# A minibinder against a putative transcriptional regulator

The target was a putative transcriptional regulator from Actinomycetes, possibly a single domain of it. Its site combined a helical surface with a short strand and the adjoining loops.

Target sequence: MAIVVRIDVELARRKLSVGEFAERVGLTPANVAVLKNGRAKAVRFSTLEAMCQVLECQPGDLLEWVPDGEPDRGDREAGAELSPPHRRG

Starting binder, 78 residues: SPSRVSRKKLSNGDVLVVIKEEDGEIDLNVSPEGKEPNAYASFDSPEEAREFLKKYVPDTWEEIKEAFEEAVKELEEQ

Structure prediction before any mutation:
Amino acid sequence: MAIVVRIDVELARRKLSVGEFAERVGLTPANVAVLKNGRAKAVRFSTLEAMCQVLECQPGDLLEWVPDGEPDRGDREAGAELSPPHRRG
Amino acid sequence: SPSRVSRKKLSNGDVLVVIKEEDGEIDLNVSPEGKEPNAYASFDSPEEAREFLKKYVPDTWEEIKEAFEEAVKELEEQ
């Protein structure tokens, strides 16, 4: 069970490149990779706020609760299941 | 509590932060100097972190790999 940050839909909706998004929010390439791949375990609220401002969305548009039971029932991302690039989300 | 954090300043001015958890997990952030770490990834092991970084940010991995290995070694000695 994990809270996952999902930015790709909102980036596409805004037609922002990853580079423009990163620059406007203040993210490094590693930060972006973590966010784009659903790998973030913690995000500061100030960063979440900046993301919302840049993407013109609400936190609920960027955050999803993903039960690990499907595709990895009961497993968390830190357990037996580690960051497949794409999950049902 | 004991320090389980390693910070390494990179040549481009970014700061690598590696945190070792009691269960052996490591947390990783790379942020610009002067900004608080804004997103942490957690890995079960340094090996998992290496594989993630090589796969998704290979250029970043090449830039940070020496600092990353120093940080991991420092934290293992605690």

All structures and binding outcomes here came from computation, not laboratory measurement.

The target's helical surface ran from Pro29 to Asn37 and led past Arg39 to the strand Lys41–Val43. The binder's fourth strand paired with that strand, while its first helix lay against target Ala33, Val34, Asn37 and Arg39. Each round made replacements in the incumbent, the best binder so far.

## Round 1

The replacements were glutamate 48 to leucine and valine 57 to leucine. Binder Glu48 had formed a salt bridge with target Arg39, and Val57 had rested on target Pro29. The variant showed far poorer predicted binding. No reliable pose emerged, perhaps because leucine could not balance the arginine's charge.

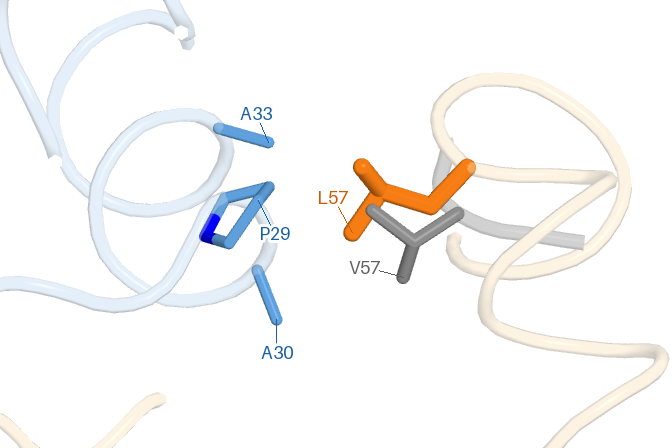
Valine 57 to leucine near target Pro29, Ala30 and Ala33, with the old side chain gray, the new one orange and the target blue. These views use one predicted model apiece and draw its polar contacts as dashes; the text counts only contacts that most of the models share.

## Round 2

Asparagine 38 went to serine and tyrosine 56 to histidine. The asparagine had hydrogen-bonded to the backbone at target Gly26 and Arg44 and touched Leu27 and Thr47; the tyrosine had lain against target Asn37. The modelled interface was plausibly as stable as before, and the incumbent stayed. Serine kept the Arg44 and Thr47 contacts and histidine still met Asn37, suggesting that the lost contacts mattered little.

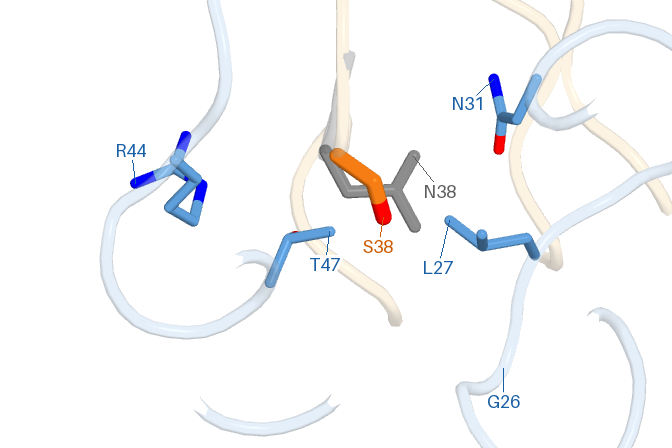
Asparagine 38 to serine among target Gly26, Leu27, Arg44 and Thr47.

## Round 3

Serine 31 became isoleucine and alanine 39 became leucine. The serine had grazed target Thr28, and the alanine had scarcely reached target Asn31, Ala42 and Val43. The pair was predicted to outperform the incumbent and was carried forward.

Binder Leu39 nestled against target Asn31, Val34, Leu35 and Val43, while Ile31 remained peripheral. Binder Tyr56 gained a hydrogen bond to Asn37, and binder Asn38 lost its bond to Gly26. Filling a largely hydrophobic hollow was the likeliest benefit, although leucine was not tested alone.

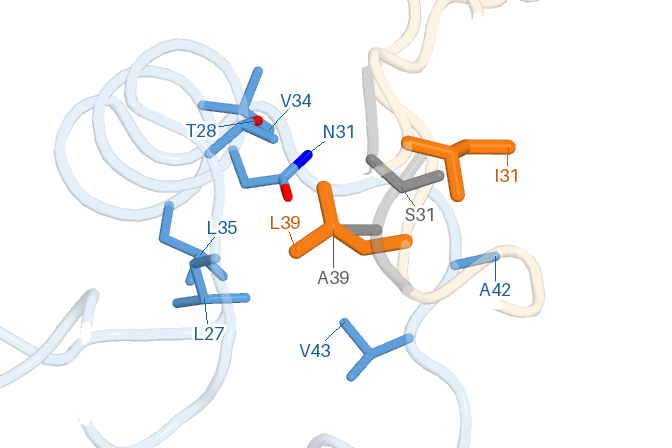
Alanine 39 to leucine and serine 31 to isoleucine, with target Thr28, Asn31, Val34, Leu35 and Val43.

## Round 4

Valine 30 went to lysine and alanine 41 to arginine. The valine had touched target Thr28 and Ala30, with backbone hydrogen bonds to Thr28 and Asn31; the alanine had sat against target Val34. Introducing them greatly decreased predicted affinity. The model found no convincing pose, plausibly because long, charged side chains suited neither close-fitting position.

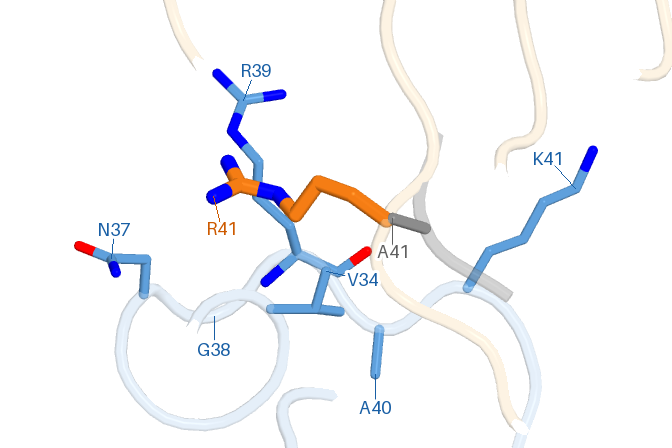
Alanine 41 to arginine, overlaid on the earlier pose, near target Val34, Arg39 and Lys41.

## Round 5

Glutamate 36, which skirted target Arg44, became arginine, and phenylalanine 43, which leaned on target Arg39, became tyrosine. The prediction was a worse binder. Tyrosine kept its contact, but the new arginine pressed against the like-charged Arg44, and binder Val30 lost its Ala30 contact and backbone bonds. Repulsion may have shifted the binder, though the added hydroxyl could also have contributed.

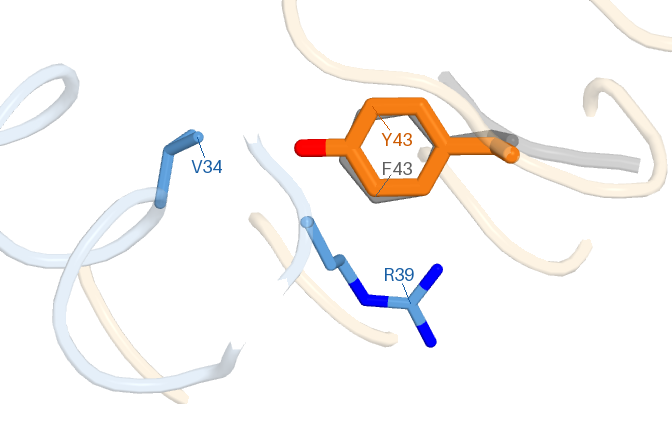
Phenylalanine 43 to tyrosine beside target Val34 and Arg39.

## Round 6

Leucine 39 and valine 57 each went to aspartate. The leucine had occupied the hollow by target Val34, Leu35 and Val43, and the valine had covered target Pro29. This variant showed much poorer computed binding and had no dependable pose. Burying carboxylates against nonpolar surfaces would cost them their hydration with little in return.

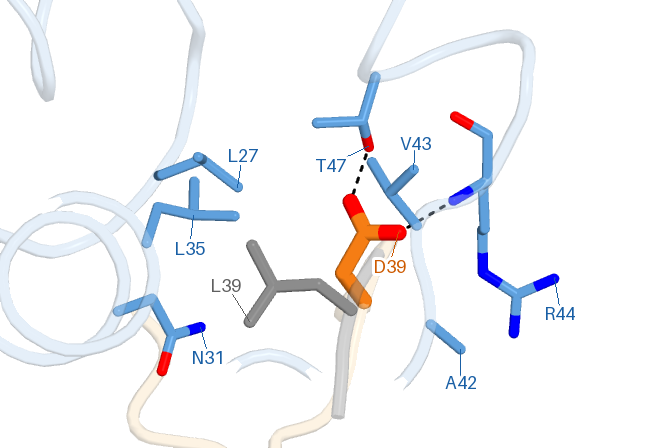
Leucine 39 to aspartate among target Asn31, Leu35 and Val43.

## Round 7

The replacements were proline 32 to alanine, proline 37 to lysine, tyrosine 40 to serine and serine 42 to glycine. Binder Pro32 had touched target Thr28. Positions 37, 40 and 42 had made backbone hydrogen bonds to target Arg44, Lys41–Ala42 and Arg39, respectively, and Ser42 had also contacted Lys41. The predicted interface was plausibly more stable, and this design became the incumbent.

The bonds to Arg44 and Lys41–Ala42 persisted. Binder Ala32 only brushed the target, and Gly42 kept part of the Arg39 bonding but left Lys41. Smaller side chains may have eased strand pairing, but the contacts did not explain the gain.

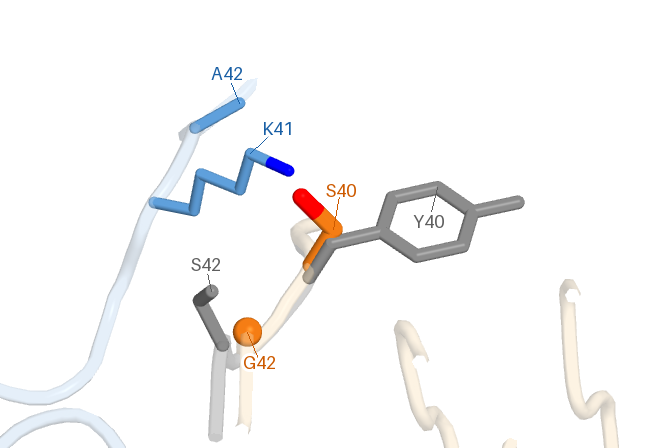
Tyrosine 40 to serine and serine 42 to glycine opposite target Lys41 and Ala42.

## Round 8

Phenylalanine 43 went to tyrosine and glutamate 48 to glycine. Both had engaged target Arg39, one through its ring and the other through its charge. The pair was predicted to fall far short of the incumbent, with no settled pose. A pose had survived with Tyr43 in round 5, which cast suspicion on glycine: it removed the salt bridge and could have loosened the helix.

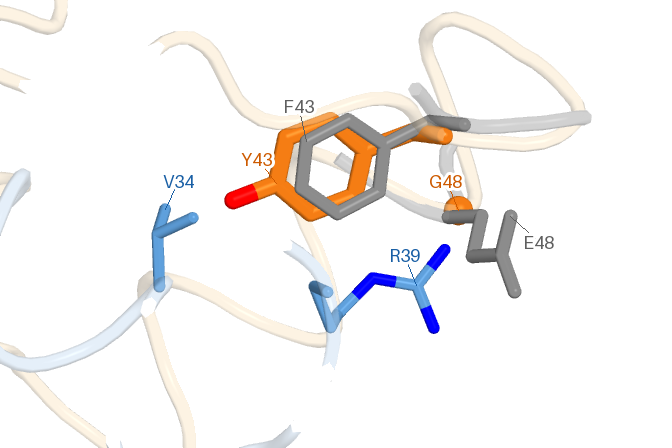
Phenylalanine 43 to tyrosine and glutamate 48 to glycine, overlaid on the earlier pose, with target Val34 and Arg39.

## Round 9

This round changed aspartate 14 to alanine, leucine 39 to phenylalanine, phenylalanine 43 to tyrosine and glutamate 48 to serine. The aspartate had grazed target Thr28, the leucine had filled the hollow, and the others had flanked target Arg39. Together they sharply decreased expected affinity, leaving the pose uncertain. An oversized ring in the hollow and the missing salt bridge were both possible causes.

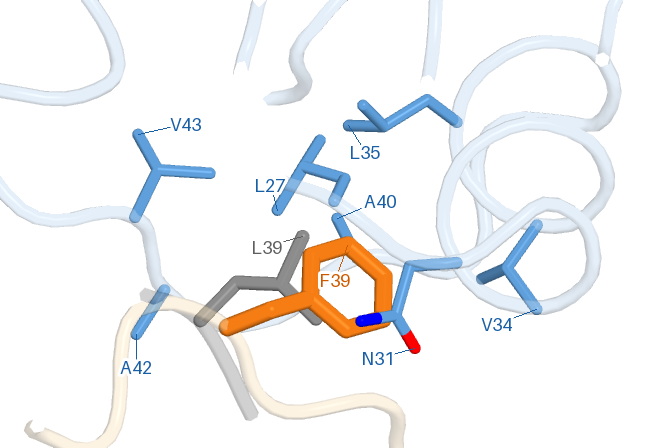
Leucine 39 to phenylalanine among target Asn31, Val34, Leu35 and Val43.

## Round 10

Lysine 35 became tyrosine, alanine 41 proline, valine 57 isoleucine and aspartate 59 proline. The first three had met target Gly26 (faintly), Val34 and Pro29–Ala30, respectively; the aspartate had no lasting contact. The model predicted a far worse binder and could not place it reliably. Proline lacks an amide hydrogen and restricts the backbone, so it may have distorted the pairing strand or the second helix.

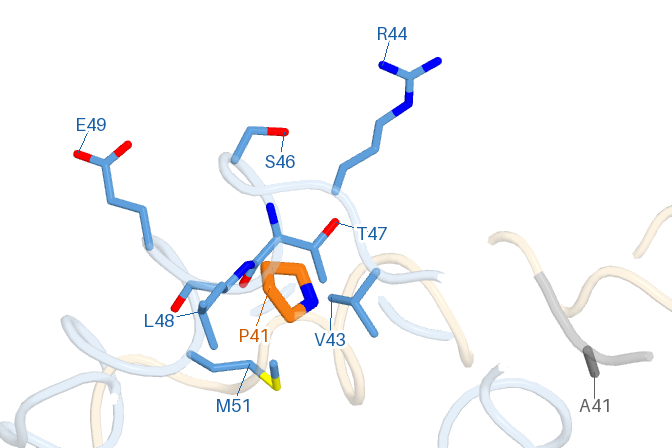
Alanine 41 to proline, overlaid on the earlier pose, with target Val43, Arg44 and Thr47.

## Round 11

Phenylalanine 52 went to methionine and tyrosine 56 to serine. The phenylalanine had spanned target Ala33, Val34, Asn37 and Arg39, and the tyrosine had adjoined Asn37. The variant showed far poorer modelled binding. Methionine reached only Val34 and Asn37, while serine hydrogen-bonded to Asn37. New polar contacts, including a salt bridge from binder Glu25 to target Lys41, apparently could not make up for the lost aromatic surface.

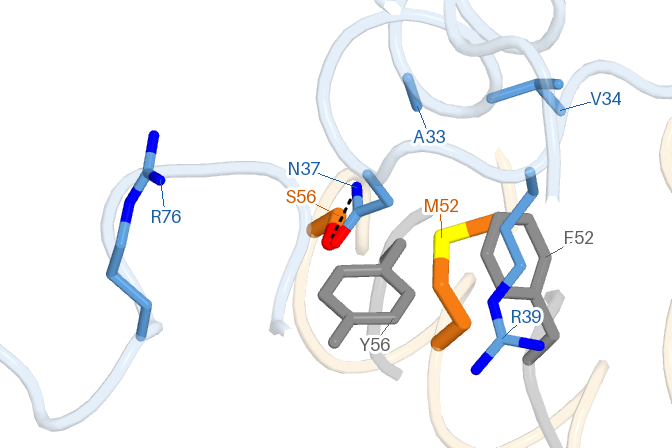
Phenylalanine 52 to methionine and tyrosine 56 to serine, facing target Ala33, Val34, Asn37 and Arg39.

## Round 12

Serine 40 became leucine and glycine 42 became glutamate. Their backbones had bonded to target Lys41–Ala42 and Arg39, respectively. The computed interface was plausibly much less stable. Those bonds remained and glutamate touched Lys41, but binder Val30 lost its side-chain contact with Thr28 and Asn38 its bond to Asn31. Added bulk along the strand may have disturbed the neighboring fit.

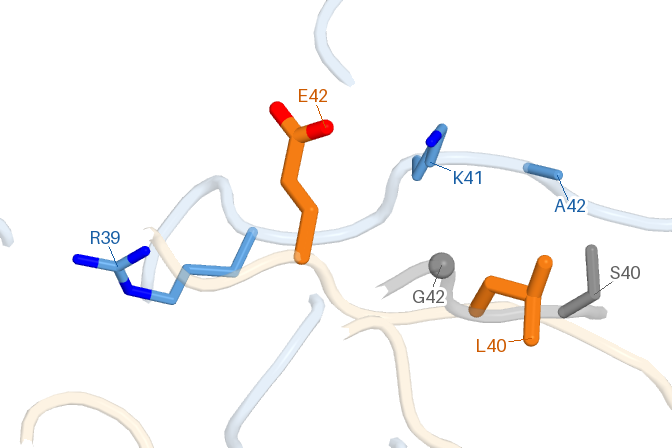
Serine 40 to leucine and glycine 42 to glutamate opposite target Arg39, Lys41 and Ala42.

## Round 13

The replacements were valine 30 to leucine, leucine 39 to phenylalanine, phenylalanine 43 to arginine and glutamate 48 to leucine. The old residues had engaged target Thr28, Ala30 and Asn31, the hollow, and Arg39. The set was predicted to underperform the incumbent by a wide margin and yielded no credible pose. Target Arg39 would have lost its counter-charge and gained a positive neighbor, and crowding elsewhere was also possible.

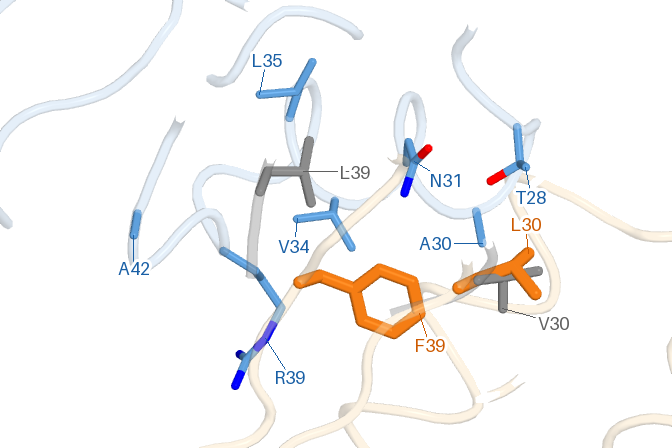
Leucine 39 to phenylalanine and valine 30 to leucine, overlaid on the earlier pose, near target Thr28, Ala30, Val34 and Leu35.

## Round 14

Aspartate 14, at the fringe of target Thr28, went to leucine, and serine 40, paired with target Lys41 and Ala42, went back to tyrosine. Introducing them greatly decreased predicted affinity. Both positions kept their contacts, and although binder Val30 eased away from Thr28, polar contacts appeared elsewhere. The contacts explained little, but the result echoed round 12 in hinting that smaller was better at position 40.

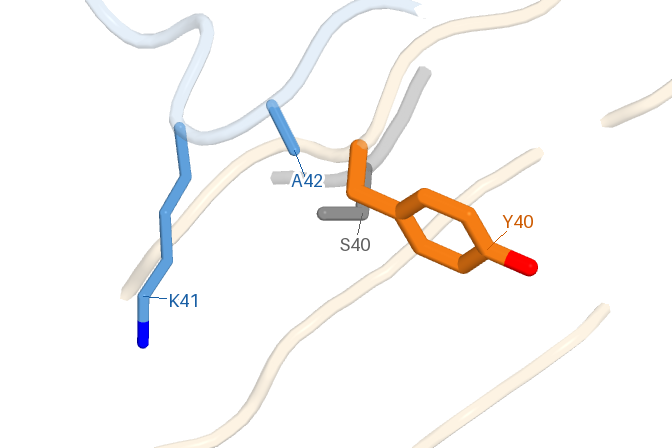
Serine 40 to tyrosine opposite target Lys41 and Ala42.

## Round 15

Lysine 37 returned to proline and alanine 41 became glycine. The lysine's backbone had bonded to target Arg44, and the alanine had abutted target Val34. The prediction was a better binder, which took over as incumbent.

Proline preserved the Arg44 bond, and glycine only skimmed the target. Binder Gly42 gained a backbone-to-backbone bond with Arg39, and Glu48 settled against that arginine. Losing a methyl group may have allowed a closer approach, or proline may have stiffened the loop.

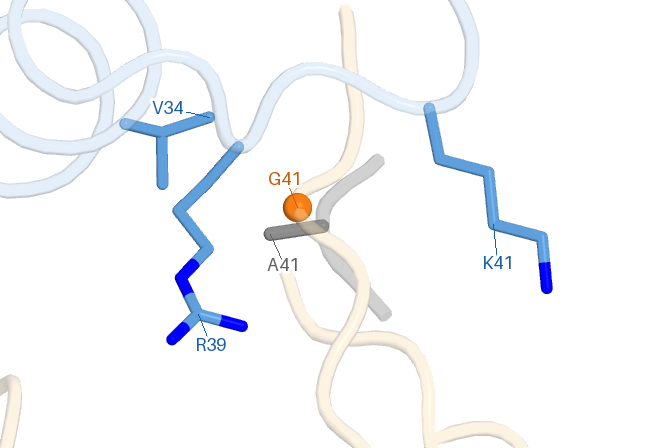
Alanine 41 to glycine beside target Val34, Arg39 and Lys41.

## Round 16

Asparagine 38 went to serine and phenylalanine 52 to valine. The asparagine had bonded to target Asn31, Arg44 and Thr47; the ring had covered target Ala33, Val34, Asn37 and Arg39. The variant showed much poorer predicted binding, despite new salt bridges elsewhere. Serine lost the Asn31 bond, valine reached only Ala33 and Asn37, and binder Phe43 shifted from Arg39 to Val34. Since Ser38 had been tolerated in round 2, losing the ring was the likelier cause.

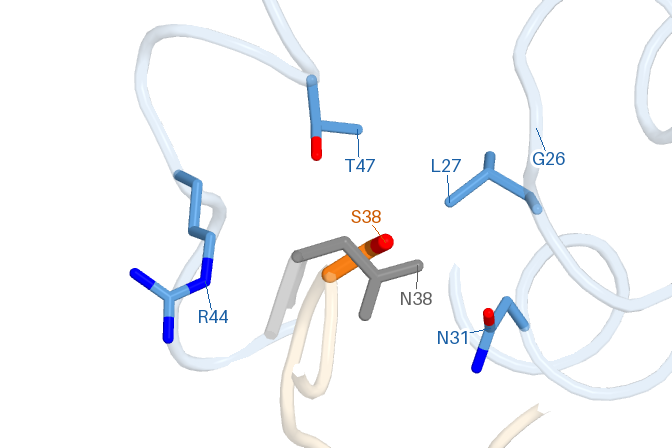
Asparagine 38 to serine among target Asn31, Arg44 and Thr47.

## Round 17

Asparagine 38 became serine, leucine 39 glutamine, and serine 40 and valine 57 each methionine. These residues had met target Asn31, Arg44 and Thr47, the hollow, the strand and Pro29, respectively. The modelled interface was plausibly far less stable, and no pose was trustworthy. A polar amide in the hollow and bulk at position 40 were both suspects.

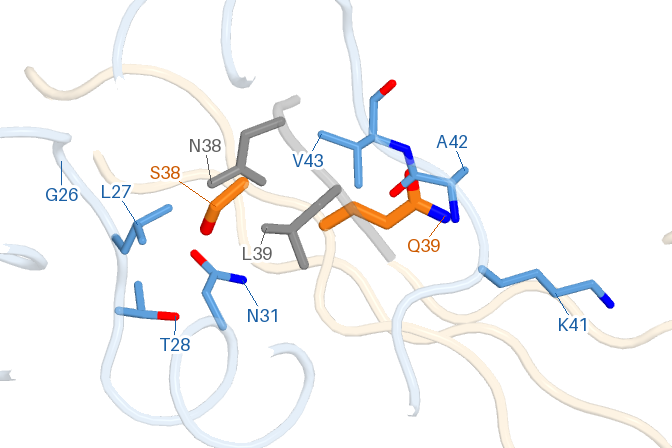
Leucine 39 to glutamine and asparagine 38 to serine, overlaid on the earlier pose, near target Asn31, Ala42 and Val43.

## Round 18

Leucine 53 went to methionine and threonine 60 to serine. The leucine had no persistent target contact, and the threonine had brushed target Pro29 and Ala30. The pair was predicted to roughly match the incumbent, which was retained. Methionine stayed clear of the target and serine just reached Pro29, as might be expected of conservative replacements at the margin.

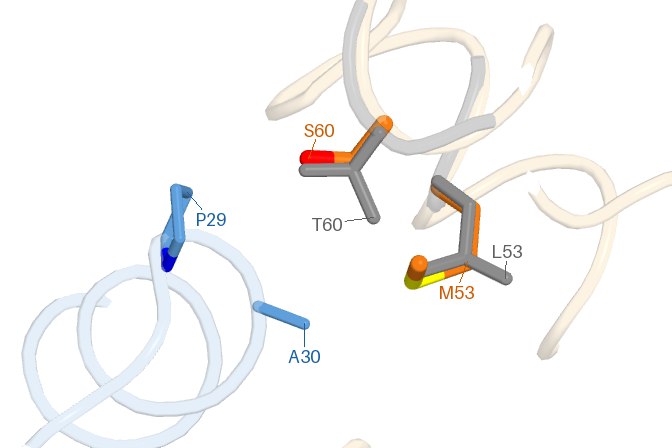
Threonine 60 to serine and leucine 53 to methionine, with target Pro29 and Ala30.

## Round 19

Valine 57, resting on target Pro29, became isoleucine, and glutamate 62, outside the interface, became lysine. Introducing them left predicted affinity about unchanged, and neither was kept. Isoleucine extended to target Ala30 and Ala33, while lysine made no steady contact. Binder Glu25 gained a salt bridge to Lys41 and Val30 lost its bond to Asn31, so gains and losses may have cancelled.

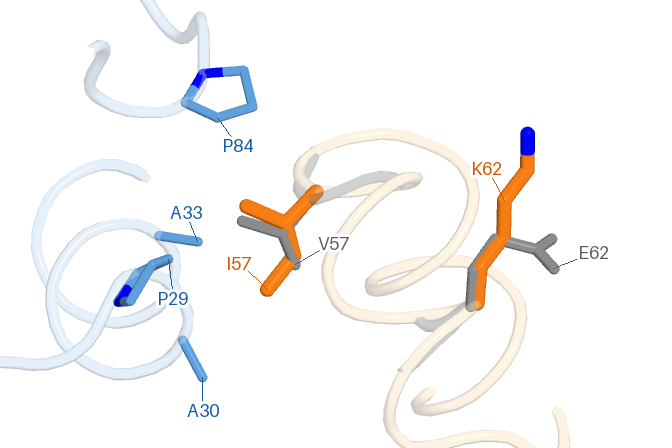
Valine 57 to isoleucine and glutamate 62 to lysine, with the old binder overlaid on the new pose, near target Pro29, Ala30 and Ala33.

## What the predictions favored

The best design came from round 15 and was predicted to bind far better than the start, with a confidently modelled interface. It carried Ile31, Ala32, Leu39, Ser40, Gly41 and Gly42.

Final sequence: SPSRVSRKKLSNGDVLVVIKEEDGEIDLNVIAEGKEPNLSGGFDSPEEAREFLKKYVPDTWEEIKEAFEEAVKELEEQ

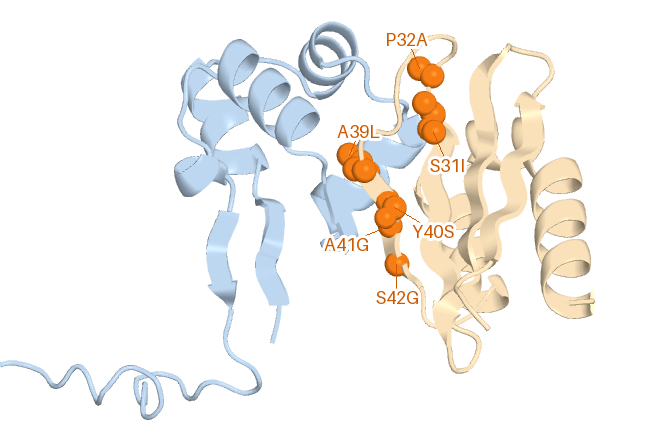
The final complex, with the target pale blue, the binder pale orange and side chains differing from the start as orange spheres.

Replacements always came in groups, so preferences at single positions remained inferences. The predictions favored a binder strand with small residues at positions 40 to 42, bonded through its backbone to target Arg39, Lys41 and Ala42, and with leucine at 39 filling the hollow by target Val34, Leu35 and Val43. On the binder's helix, they favored Phe52 spread across the target's helical face and Glu48 neutralizing target Arg39, with the strand's Phe43 alongside. Compact hydrophobic side chains suited binder positions 30 and 57, near target Thr28–Ala30, while Asn38 and Tyr56 supplied hydrogen bonds that seemed more negotiable.

The predictions argued against polar or aromatic residues at binder position 39, bulk or proline at 40 to 42, a smaller side chain at 52, loss of the acid at 48, and positive charge beside target Arg39 or Arg44.